# Reading side-chain swaps in a minibinder for a THAP4-like protein

The target is a bacterial THAP4-like heme-binding beta-barrel domain-containing protein.

Target sequence: MKRAINLLALVLLLAAPPLTQAQQGLPATAAPKEAAQFDFLIGQWEVELSPKVNGLAAMIHGTPRLQGSWKAWRAFDGYGIDDELRVFDGSGNPVSLSHAQRIYDGKTQRWLINSLDVYRARFSAASAQWQNGEMRLNGTGSTNEGKPMLTRSRFYEITPERFRMQQDRSLDNGASWDEAVLTITAKRIAAKAPR

Starting binder sequence: KAFADQEIDDDEPLTPELEEIQEKMFQKSLKVLSIGSKEEQMNHKKSFAHFARVYDNYKEAGMKISKEEFIDIFVDWFESFMYNTEGII

Backbone model:
């Protein structure tokens, strides 16, 4: 009788391992492998941004060369990344601050992205797919005047040390596109050494 | 490099004409500047002094545009990058 009780307790322990990571419970690291598709953005980046301007204006005032810092880190239990982009003009005035959350949805096989434009106090949303070595995004939002806008973007020419990004915009629900309203060239920077 | 990037002395006091150009650049840019604090707006206005100084260099090069056209071209330039940095995703 004592040995039978101990065998039942042992069988219950083996049959119901309450101290193991349960395959039927919350997985500790069960993010889809596709969540690594945005890993190229993880780290710290020095960026140069070129917003589109009129050719005559560029002839007089130059092509705008905005600078910024982009940083991204793994977040959301490995389902995606969190990132921040700060943009300054040539005089050091703040121009833009955006913060994005990007997660992979295995059910749709697409990224879900939410972006906050902090200075303009607006959210925008996108979906994305990794295609042919590029991350391609389709977004929705609004202009400062509240007009609906669509964006389409791609991260391309991606290496461990560099990438480019292009954003296009439509103000007529995709009937026509203003192409390359913004281009970004990014160069990875090393993490600063602790002091 | 554009005209604007050459031989601008930002320490030189603005002439009354250049102060007028700077002020008009600021007033015509308020639509895109109004999203910032008053301090941020004034910092942008201060930065416009550099671009106002370009007017003298542009005229010295023999280019023929009016003062008002020069201001409007700057405003278009500034608005373009403010609009084109909205909703970066």
């Amino acid at each position: 009788m004592k040995r039978a009780i101990n065998l039942l307790a042992l069988v219950l322990l083996l049959a119901a391992p309450p101290l193991t990571q349960a395959q039927q419970g919350l997985p500790a690291t069960a993010a889809p492998k596709e969540a690594a598709q945005f890993d190229f953005l993880i780290g710290q980046w020095e960026v140069e941004l070129s917003p589109k301007v009129n050719g005559l204006a560029a002839m007089i005032h130059g092509t705008p060369r905005l600078q910024g810092s982009w940083k991204a880190w793994r977040a959301f239990d490995g389902y995606g990344i969190d990132d921040e982009l700060r943009v300054f003009d040539g005089s050091g005035n703040p121009v833009s601050l955006s913060h994005a959350q990007r997660i992979y949805d295995g059910k749709t096989q697409r990224w879900l992205i939410n972006s906050l434009d902090v200075y303009r106090a607006r959210f925008s949303a996108a979906s994305a797919q990794w295609q042919n070595g590029e991350m391609r995004l389709n977004g929705t939002g609004s202009t400062n005047e509240g007009k609906p806008m669509l964006t389409r973007s791609r991260f391309y020419e991606i290496t461990p040390e560099r990438f480019r990004m292009q954003q296009d915009r439509s103000l007529d629900n995709g009937a026509s596109w203003d192409e390359a309203v913004l281009t970004i060239t990014a160069k990875r920077i090393a993490a600063k050494a602790p002091r | 490099k554009a005209f604007a990037d050459q031989e601008i002395d930002d320490d030189e006091p603005l002439t009354p004409e250049l102060e007028e150009i700077q002020e008009k650049m600021f007033q015509k840019s308020l639509k895109v500047l109004s999203i910032g604090s008053k301090e941020e707006q004034m910092n942008h206005k201060k930065s416009f002094a550099h671009f106002a100084r370009v007017y003298d260099n542009y005229k010295e090069a023999g280019m023929k545009i009016s003062k008002e056209e020069f201001i409007d071209i700057f405003v278009d330039w500034f608005e373009s990058f403010m609009y084109n940095t909205e909703g970066i995703i």

Every structure and outcome here is a model's prediction, and none has been checked by experiment.

## A4Y+S47D

In the starting binder, our baseline, loop residue Ala4 touches target His61 and shares a backbone hydrogen bond with Ile60, while Ser47 in helix 2 hydrogen-bonds to target Asn93. What does A4Y+S47D do?

The mutant ranks about level with the baseline and is set aside. Tyr4 trades the backbone bond for packing against target Met59 and Ile60. Asp47 bonds to target Ser91 and Asn93 but sits near Asp89, another negative charge, so gains and costs may cancel.

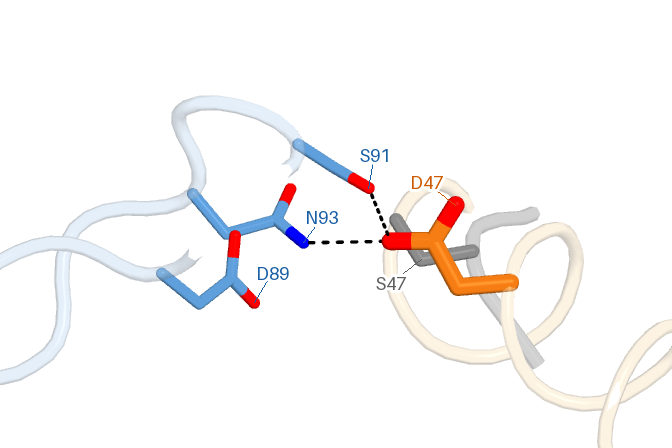
S47D beside target Asp89, Ser91 and Asn93, with the old side chain gray, the new one orange and target residues blue. Only one of the repeated predictions is pictured each time, with dashes for its possible hydrogen bonds; the description keeps to bonds found in a majority of the models.

## A2S

Ala2, in a binder loop, only grazes the target from Ala58 to Gly62. Does adding a hydroxyl through A2S matter?

The ranking hardly moves. Ser2 stays just as loosely engaged, apparently finding no partner for its hydroxyl. The baseline stands.

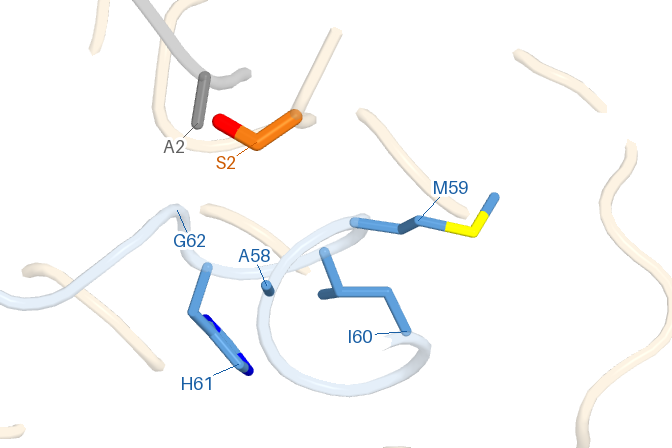
A2S near target residues Ala58 through Gly62.

## A2L+F3I

Next to Ala2, binder Phe3 brushes target Met59 and Ile60. How do the branched, nonpolar side chains of A2L+F3I fare?

They score about the same as the baseline, and neither is kept. Leu2 rests on target Met59 and Ile3 on target Ile60, and binder Ala4 gains a backbone bond to Met59. Extra contacts do not automatically lift a design.

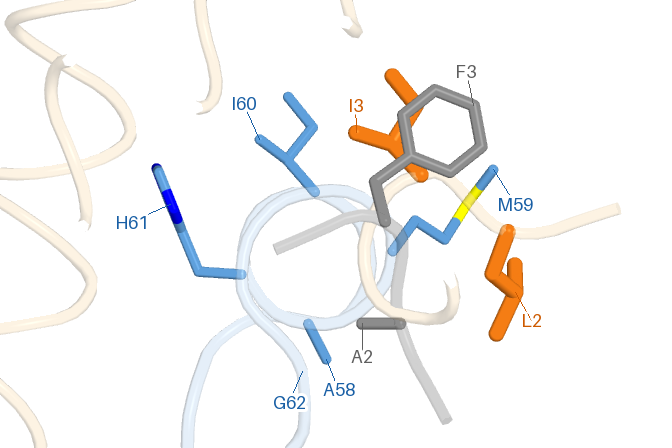
A2L+F3I alongside target Met59, Ile60 and His61.

## F3L

What if F3L alone replaces the binder ring that skims target Met59 and Ile60?

The result is a near tie, so Phe3 stays. Leu3 leans on Ile60 and forms backbone hydrogen bonds with both target residues. The contacts do not explain why this brings no gain.

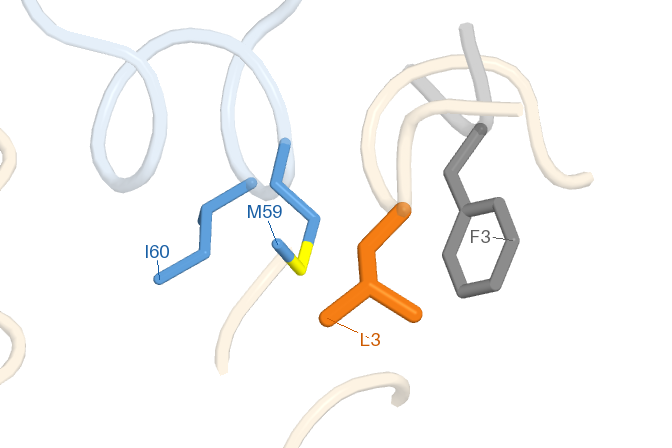
F3L next to target Met59 and Ile60.

## I73L+F74I

In binder helix 3, Ile73 lies against target Leu56, Ala57 and Ile60, and Phe74 against target His61. Both remain hydrophobic in I73L+F74I, so where does it rank?

It ranks far lower than the baseline and is dropped. Leu73 keeps Leu56 and Ile60 but loses Ala57, while Ile74 still meets His61. Binder Phe81 also parts from target Pro64, and binder Ile35 from target Arg120, though a few contacts form elsewhere. This surface probably needs particular shapes as well as hydrophobicity, but either swap could be responsible.

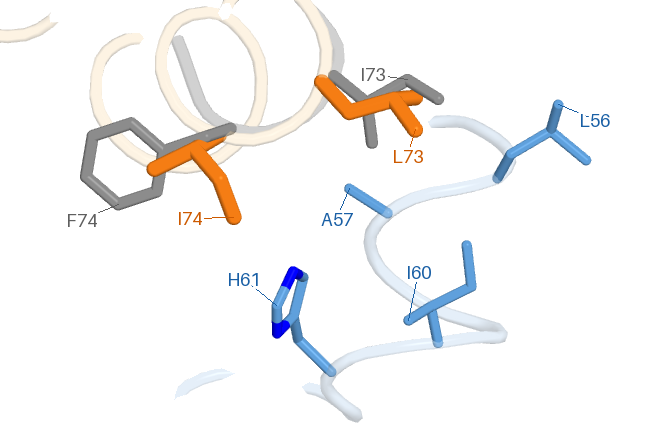
I73L+F74I with target Leu56, Ala57, Ile60 and His61.

## I35Q+S47N

Binder loop residue Ile35 rests against target Arg120, and Ser47 bonds to target Asn93. What follows when I35Q+S47N puts an amide at each position?

This mutant scores below the baseline, which stays. Gln35 contacts target Asn144 instead of Arg120. Asn47 keeps the bond to Asn93, but binder His44 loses its contact there. Lost packing is a plausible cause, although the two swaps cannot be separated.

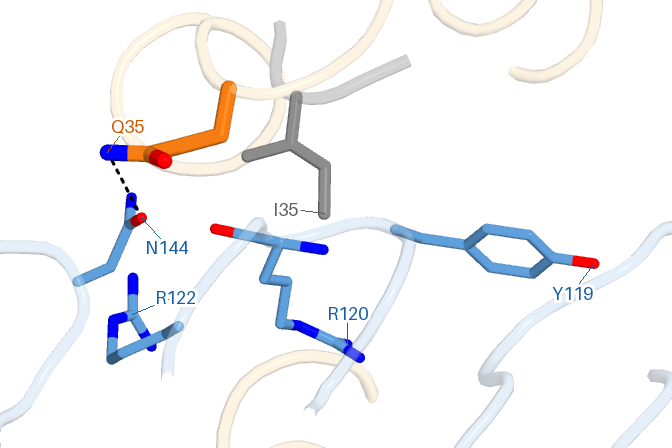
I35Q among target Tyr119, Arg120, Arg122 and Asn144.

## F51G+V54T

On binder helix 2, Phe51 touches target His61, and Val54 just reaches target Ile60. How does F51G+V54T, which removes a ring and adds a hydroxyl, compare?

It comes out roughly even and is not adopted. Gly51 has almost no contact with His61, and Thr54 remains at the fringe of Ile60. The phenyl ring at binder position 51 seems to contribute little.

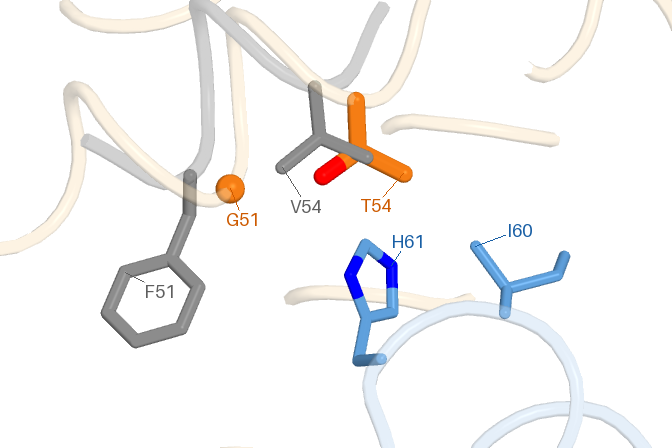
F51G+V54T facing target Ile60 and His61.

## I89M

The binder's terminal Ile89 touches target Ile113, Ser115, Ala125 and Ala126, and its backbone bonds to target Arg102 and Gln167. Does the more flexible side chain of I89M change things?

There is no appreciable change, and Ile89 remains. Met89 preserves both backbone bonds and exchanges target Ile113 for Ser124, probably an equivalent fit.

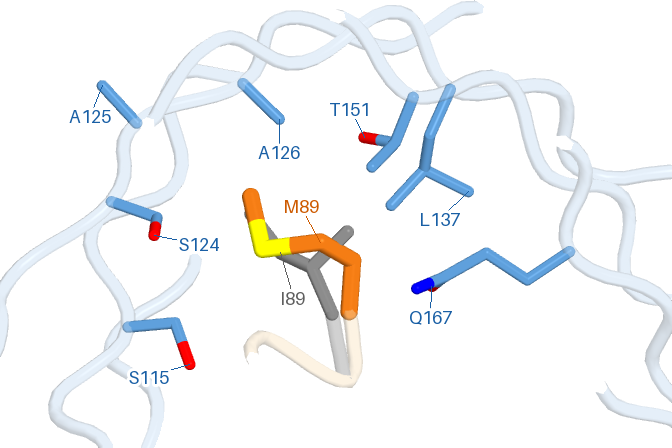
I89M near target Ser115, Ser124, Ala125 and Ala126.

## E86Q+I89Q

In the binder's tail, Glu86 touches target Arg120 and forms a salt bridge with Arg122, while Ile89 lies on the target's strands. What comes of removing a charge and a hydrophobic group with E86Q+I89Q?

Mutant and baseline rank about equally, so nothing is carried forward. Gln86 still touches Arg120 and hydrogen-bonds to Arg122. Gln89 retains its backbone bonds and adds hydrogen bonds to target Ser124 and Thr151, which may offset the lost packing.

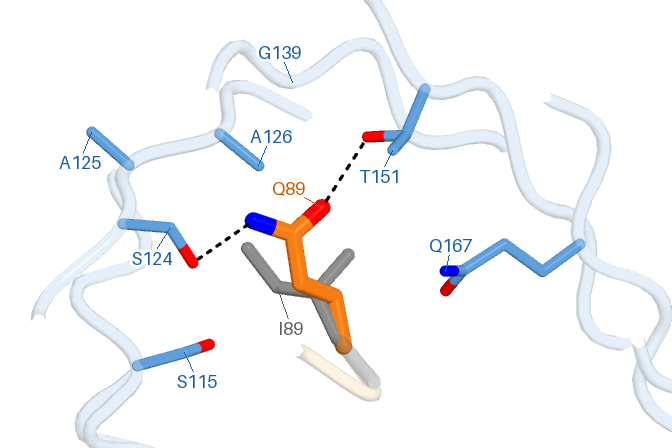
I89Q with target Ser124, Thr151 and Gln167.

## A4F+F51H

Binder Ala4 and Phe51 both contact target His61, and Ala4 has its backbone bond to target Ile60. Where does A4F+F51H land?

It ranks higher and becomes the baseline. Phe4 gives up the backbone bond and lies against target Met59 and Ile60. His51 both touches and hydrogen-bonds to His61, using ring nitrogens that phenylalanine lacks. Either swap could help, although Tyr4 makes similar contacts in A4Y+S47D without a gain.

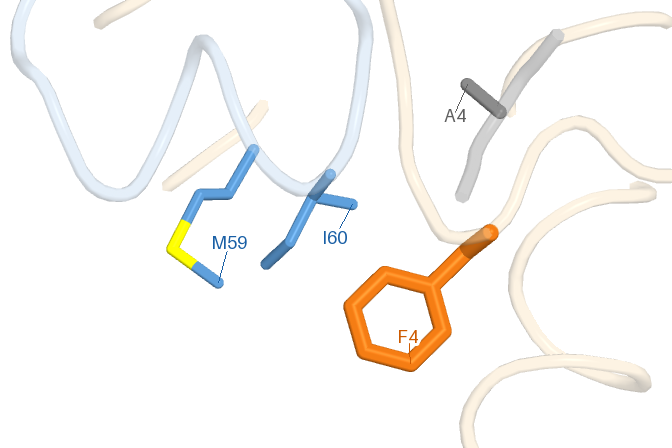
A4F beside target Met59 and Ile60, with the old binder laid onto the new pose.

## G87N+I89T

In this baseline, binder Gly87 bonds through its backbone to target Asp117, and Ile89 touches target Ala126 and Leu137. How does the more polar tail of G87N+I89T score?

It scores close to the baseline and is left behind. Asn87 keeps that bond, adds others to target Gln167 and Ser142, and touches Met149. Thr89 loses the packing but makes backbone bonds to target Arg102 and Gln167. The tail appears to have several comparable arrangements.

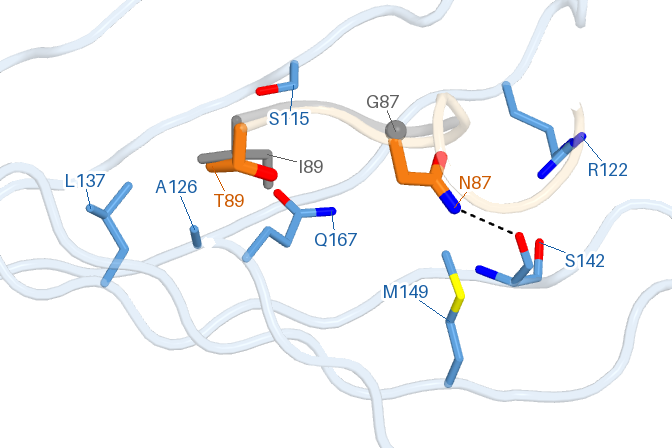
G87N+I89T among target Ala126, Leu137, Ser142, Met149 and Gln167.

## A2S+W77Y

Binder Ala2 now touches target His61. Trp77, in helix 3, contacts target Val53, Ala57, His61 and Pro64 and bonds to the backbone of Gly62. What is the effect of A2S+W77Y?

The rank is essentially unchanged, and the baseline holds. Tyr77 reproduces all those contacts, suggesting that either aromatic hydrogen-bond donor can serve. Ser2 adds a bond to the backbone of target Ile60.

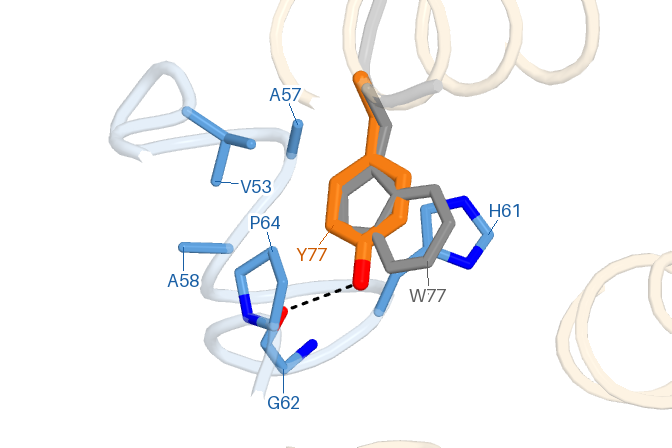
W77Y with target Val53, Ala57, His61, Gly62 and Pro64.

## H44F+M82I

His44 in binder helix 2 touches target Asn93 and bonds to the backbone of Pro94. Met82 in helix 3 bonds through its own backbone to target Arg120. Does H44F+M82I shift the ranking?

Not noticeably, and neither swap is retained. Phe44 loses the hydrogen bond but still meets Asn93, so that bond looks dispensable. Ile82 preserves the link to Arg120, as one might expect of a backbone interaction.

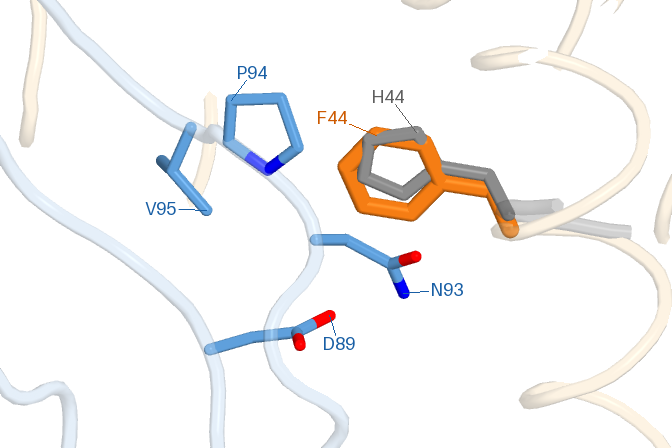
H44F near target Asn93, Pro94 and Val95.

## F4V+H44Y

Binder Phe4 covers target Met59 and Ile60, while His44 engages target Asn93 and Pro94. What happens when F4V+H44Y shrinks one and enlarges the other?

The two designs rank alike, leaving the baseline in place. Tyr44 makes the same contacts as histidine. Val4 behaves like the original alanine, bonding to the Ile60 backbone and touching target His61. This hints that position 4 need not be aromatic, though the second swap could mask a cost.

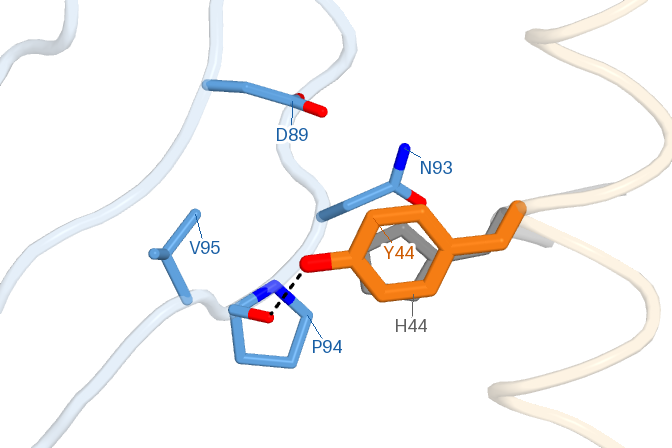
H44Y beside target Asn93, Pro94 and Val95.

## F3L+N84Y

Binder Phe3 now touches target Met59 and shares a backbone bond with it. Asn84 in helix 3 contacts target Pro51 and Val181 and bonds to Lys52 and Arg169. How does F3L+N84Y fare?

It scores on a par with the baseline and is not kept. Leu3 copies the contacts of Phe3. Tyr84 lies against all four of asparagine's partners and bonds to target Asp178, perhaps compensating for the hydrogen bonds it gives up.

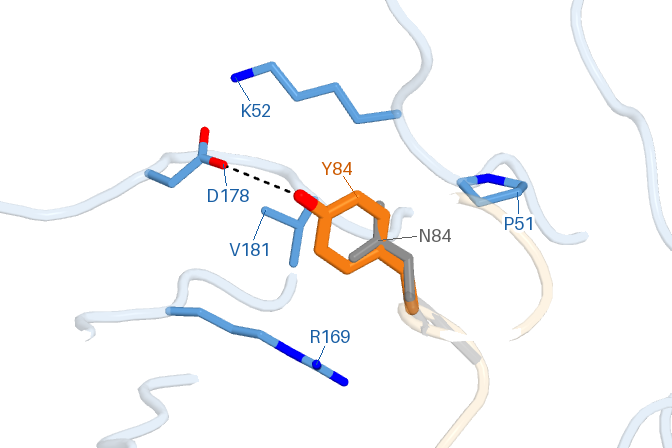
N84Y among target Pro51, Lys52, Arg169, Asp178 and Val181.

## G36F

Gly36, in a binder loop, has no lasting contact with the target. What does giving it a ring through G36F do?

The mutant scores above the baseline and replaces it. Phe36 settles against target Pro94, Val95 and Tyr119, while binder Ile35 shifts from target Val95 to Arg120. As a lone swap, G36F earns the credit, probably because its ring covers a largely nonpolar patch beyond glycine's reach.

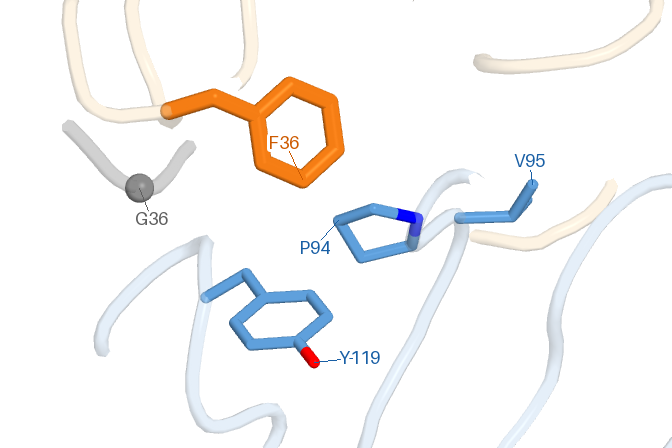
G36F with target Pro94, Val95 and Tyr119.

## Y58V+F81I

Tyr58 in binder helix 2 touches target Ile60, and Phe81 in helix 3 touches target Pro64, Leu66 and Val95. Where does Y58V+F81I, with two smaller side chains, rank?

It ranks higher, and both swaps enter the baseline. Val58 scarcely reaches Ile60. Ile81 keeps Pro64 and Leu66 and exchanges target Val95 for Pro51. A compact branched group may fit better near the two prolines, but neither swap is tested alone.

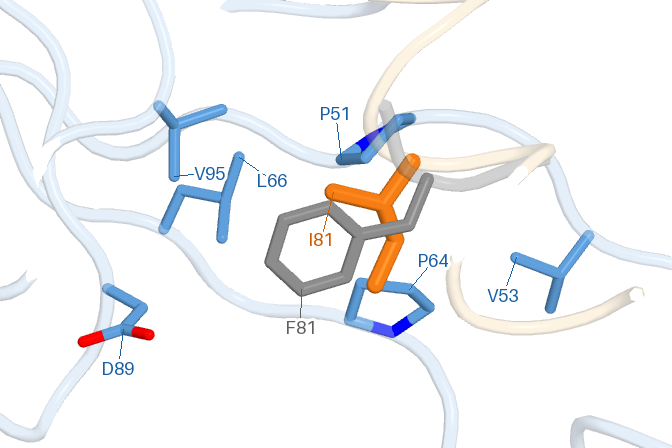
F81I near target Pro51, Pro64, Leu66 and Val95.

## E40R+D76A

Glu40 in binder helix 2 rests on target Pro94, and Asp76 in helix 3 grazes target Asn54. Does the shift toward positive charge in E40R+D76A register?

The ranking stays about where it is, and so the baseline is retained. Arg40 still rests on Pro94, and Ala76 has no persistent partner. Charge seems to matter little at these positions.

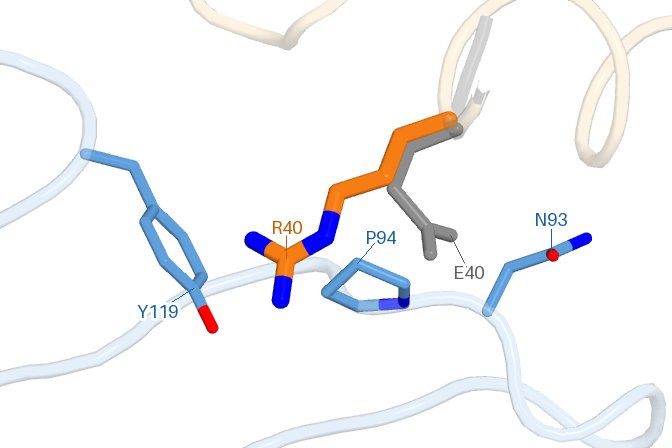
E40R beside target Asn93, Pro94 and Tyr119.

## A4F+G36F+F51H+Y58V+F81I

The best design carries these five swaps. It ranks far higher than the start, and its interface is predicted with confidence.

Final binder sequence: KAFFDQEIDDDEPLTPELEEIQEKMFQKSLKVLSIFSKEEQMNHKKSFAHHARVYDNVKEAGMKISKEEFIDIFVDWFESIMYNTEGII

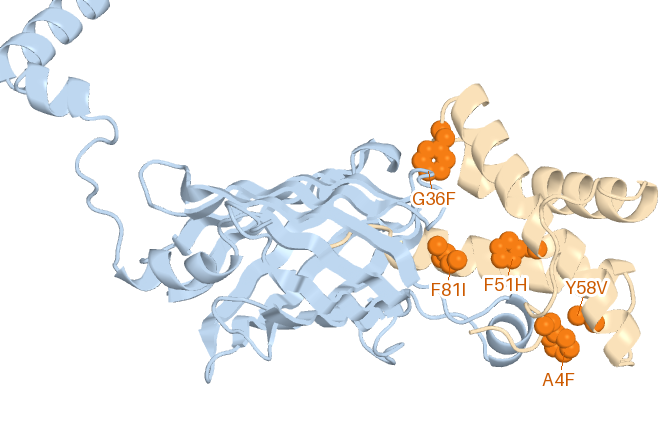
The final complex, with the target pale blue, the binder pale orange and side chains that differ from the start as orange spheres.

## What this target wants from a binder

The predictions favor a closely fitted nonpolar face on binder helix 3. Phe70, Ile73, Phe74 and Trp77 cover the target helix from Leu56 to His61. Position 77 accepts tryptophan or tyrosine, whereas the seemingly mild I73L+F74I is the change most worth avoiding.

They also favor a ring at binder position 36, over target Pro94, Val95 and Tyr119. Its neighbor Ile35 is safest left nonpolar, since I35Q+S47N ranks lower. A hydrogen-bonding ring at position 51, facing target His61, and a branched hydrophobic group at 81 are favored as well, though only in combination with A4F and Y58V respectively.

Binder residues 82 to 89 hold the target largely through backbone hydrogen bonds in the models, which may explain their tolerance of varied side chains. Swaps there, or at positions 2, 3 and 44, bring little predicted benefit even when they add contacts.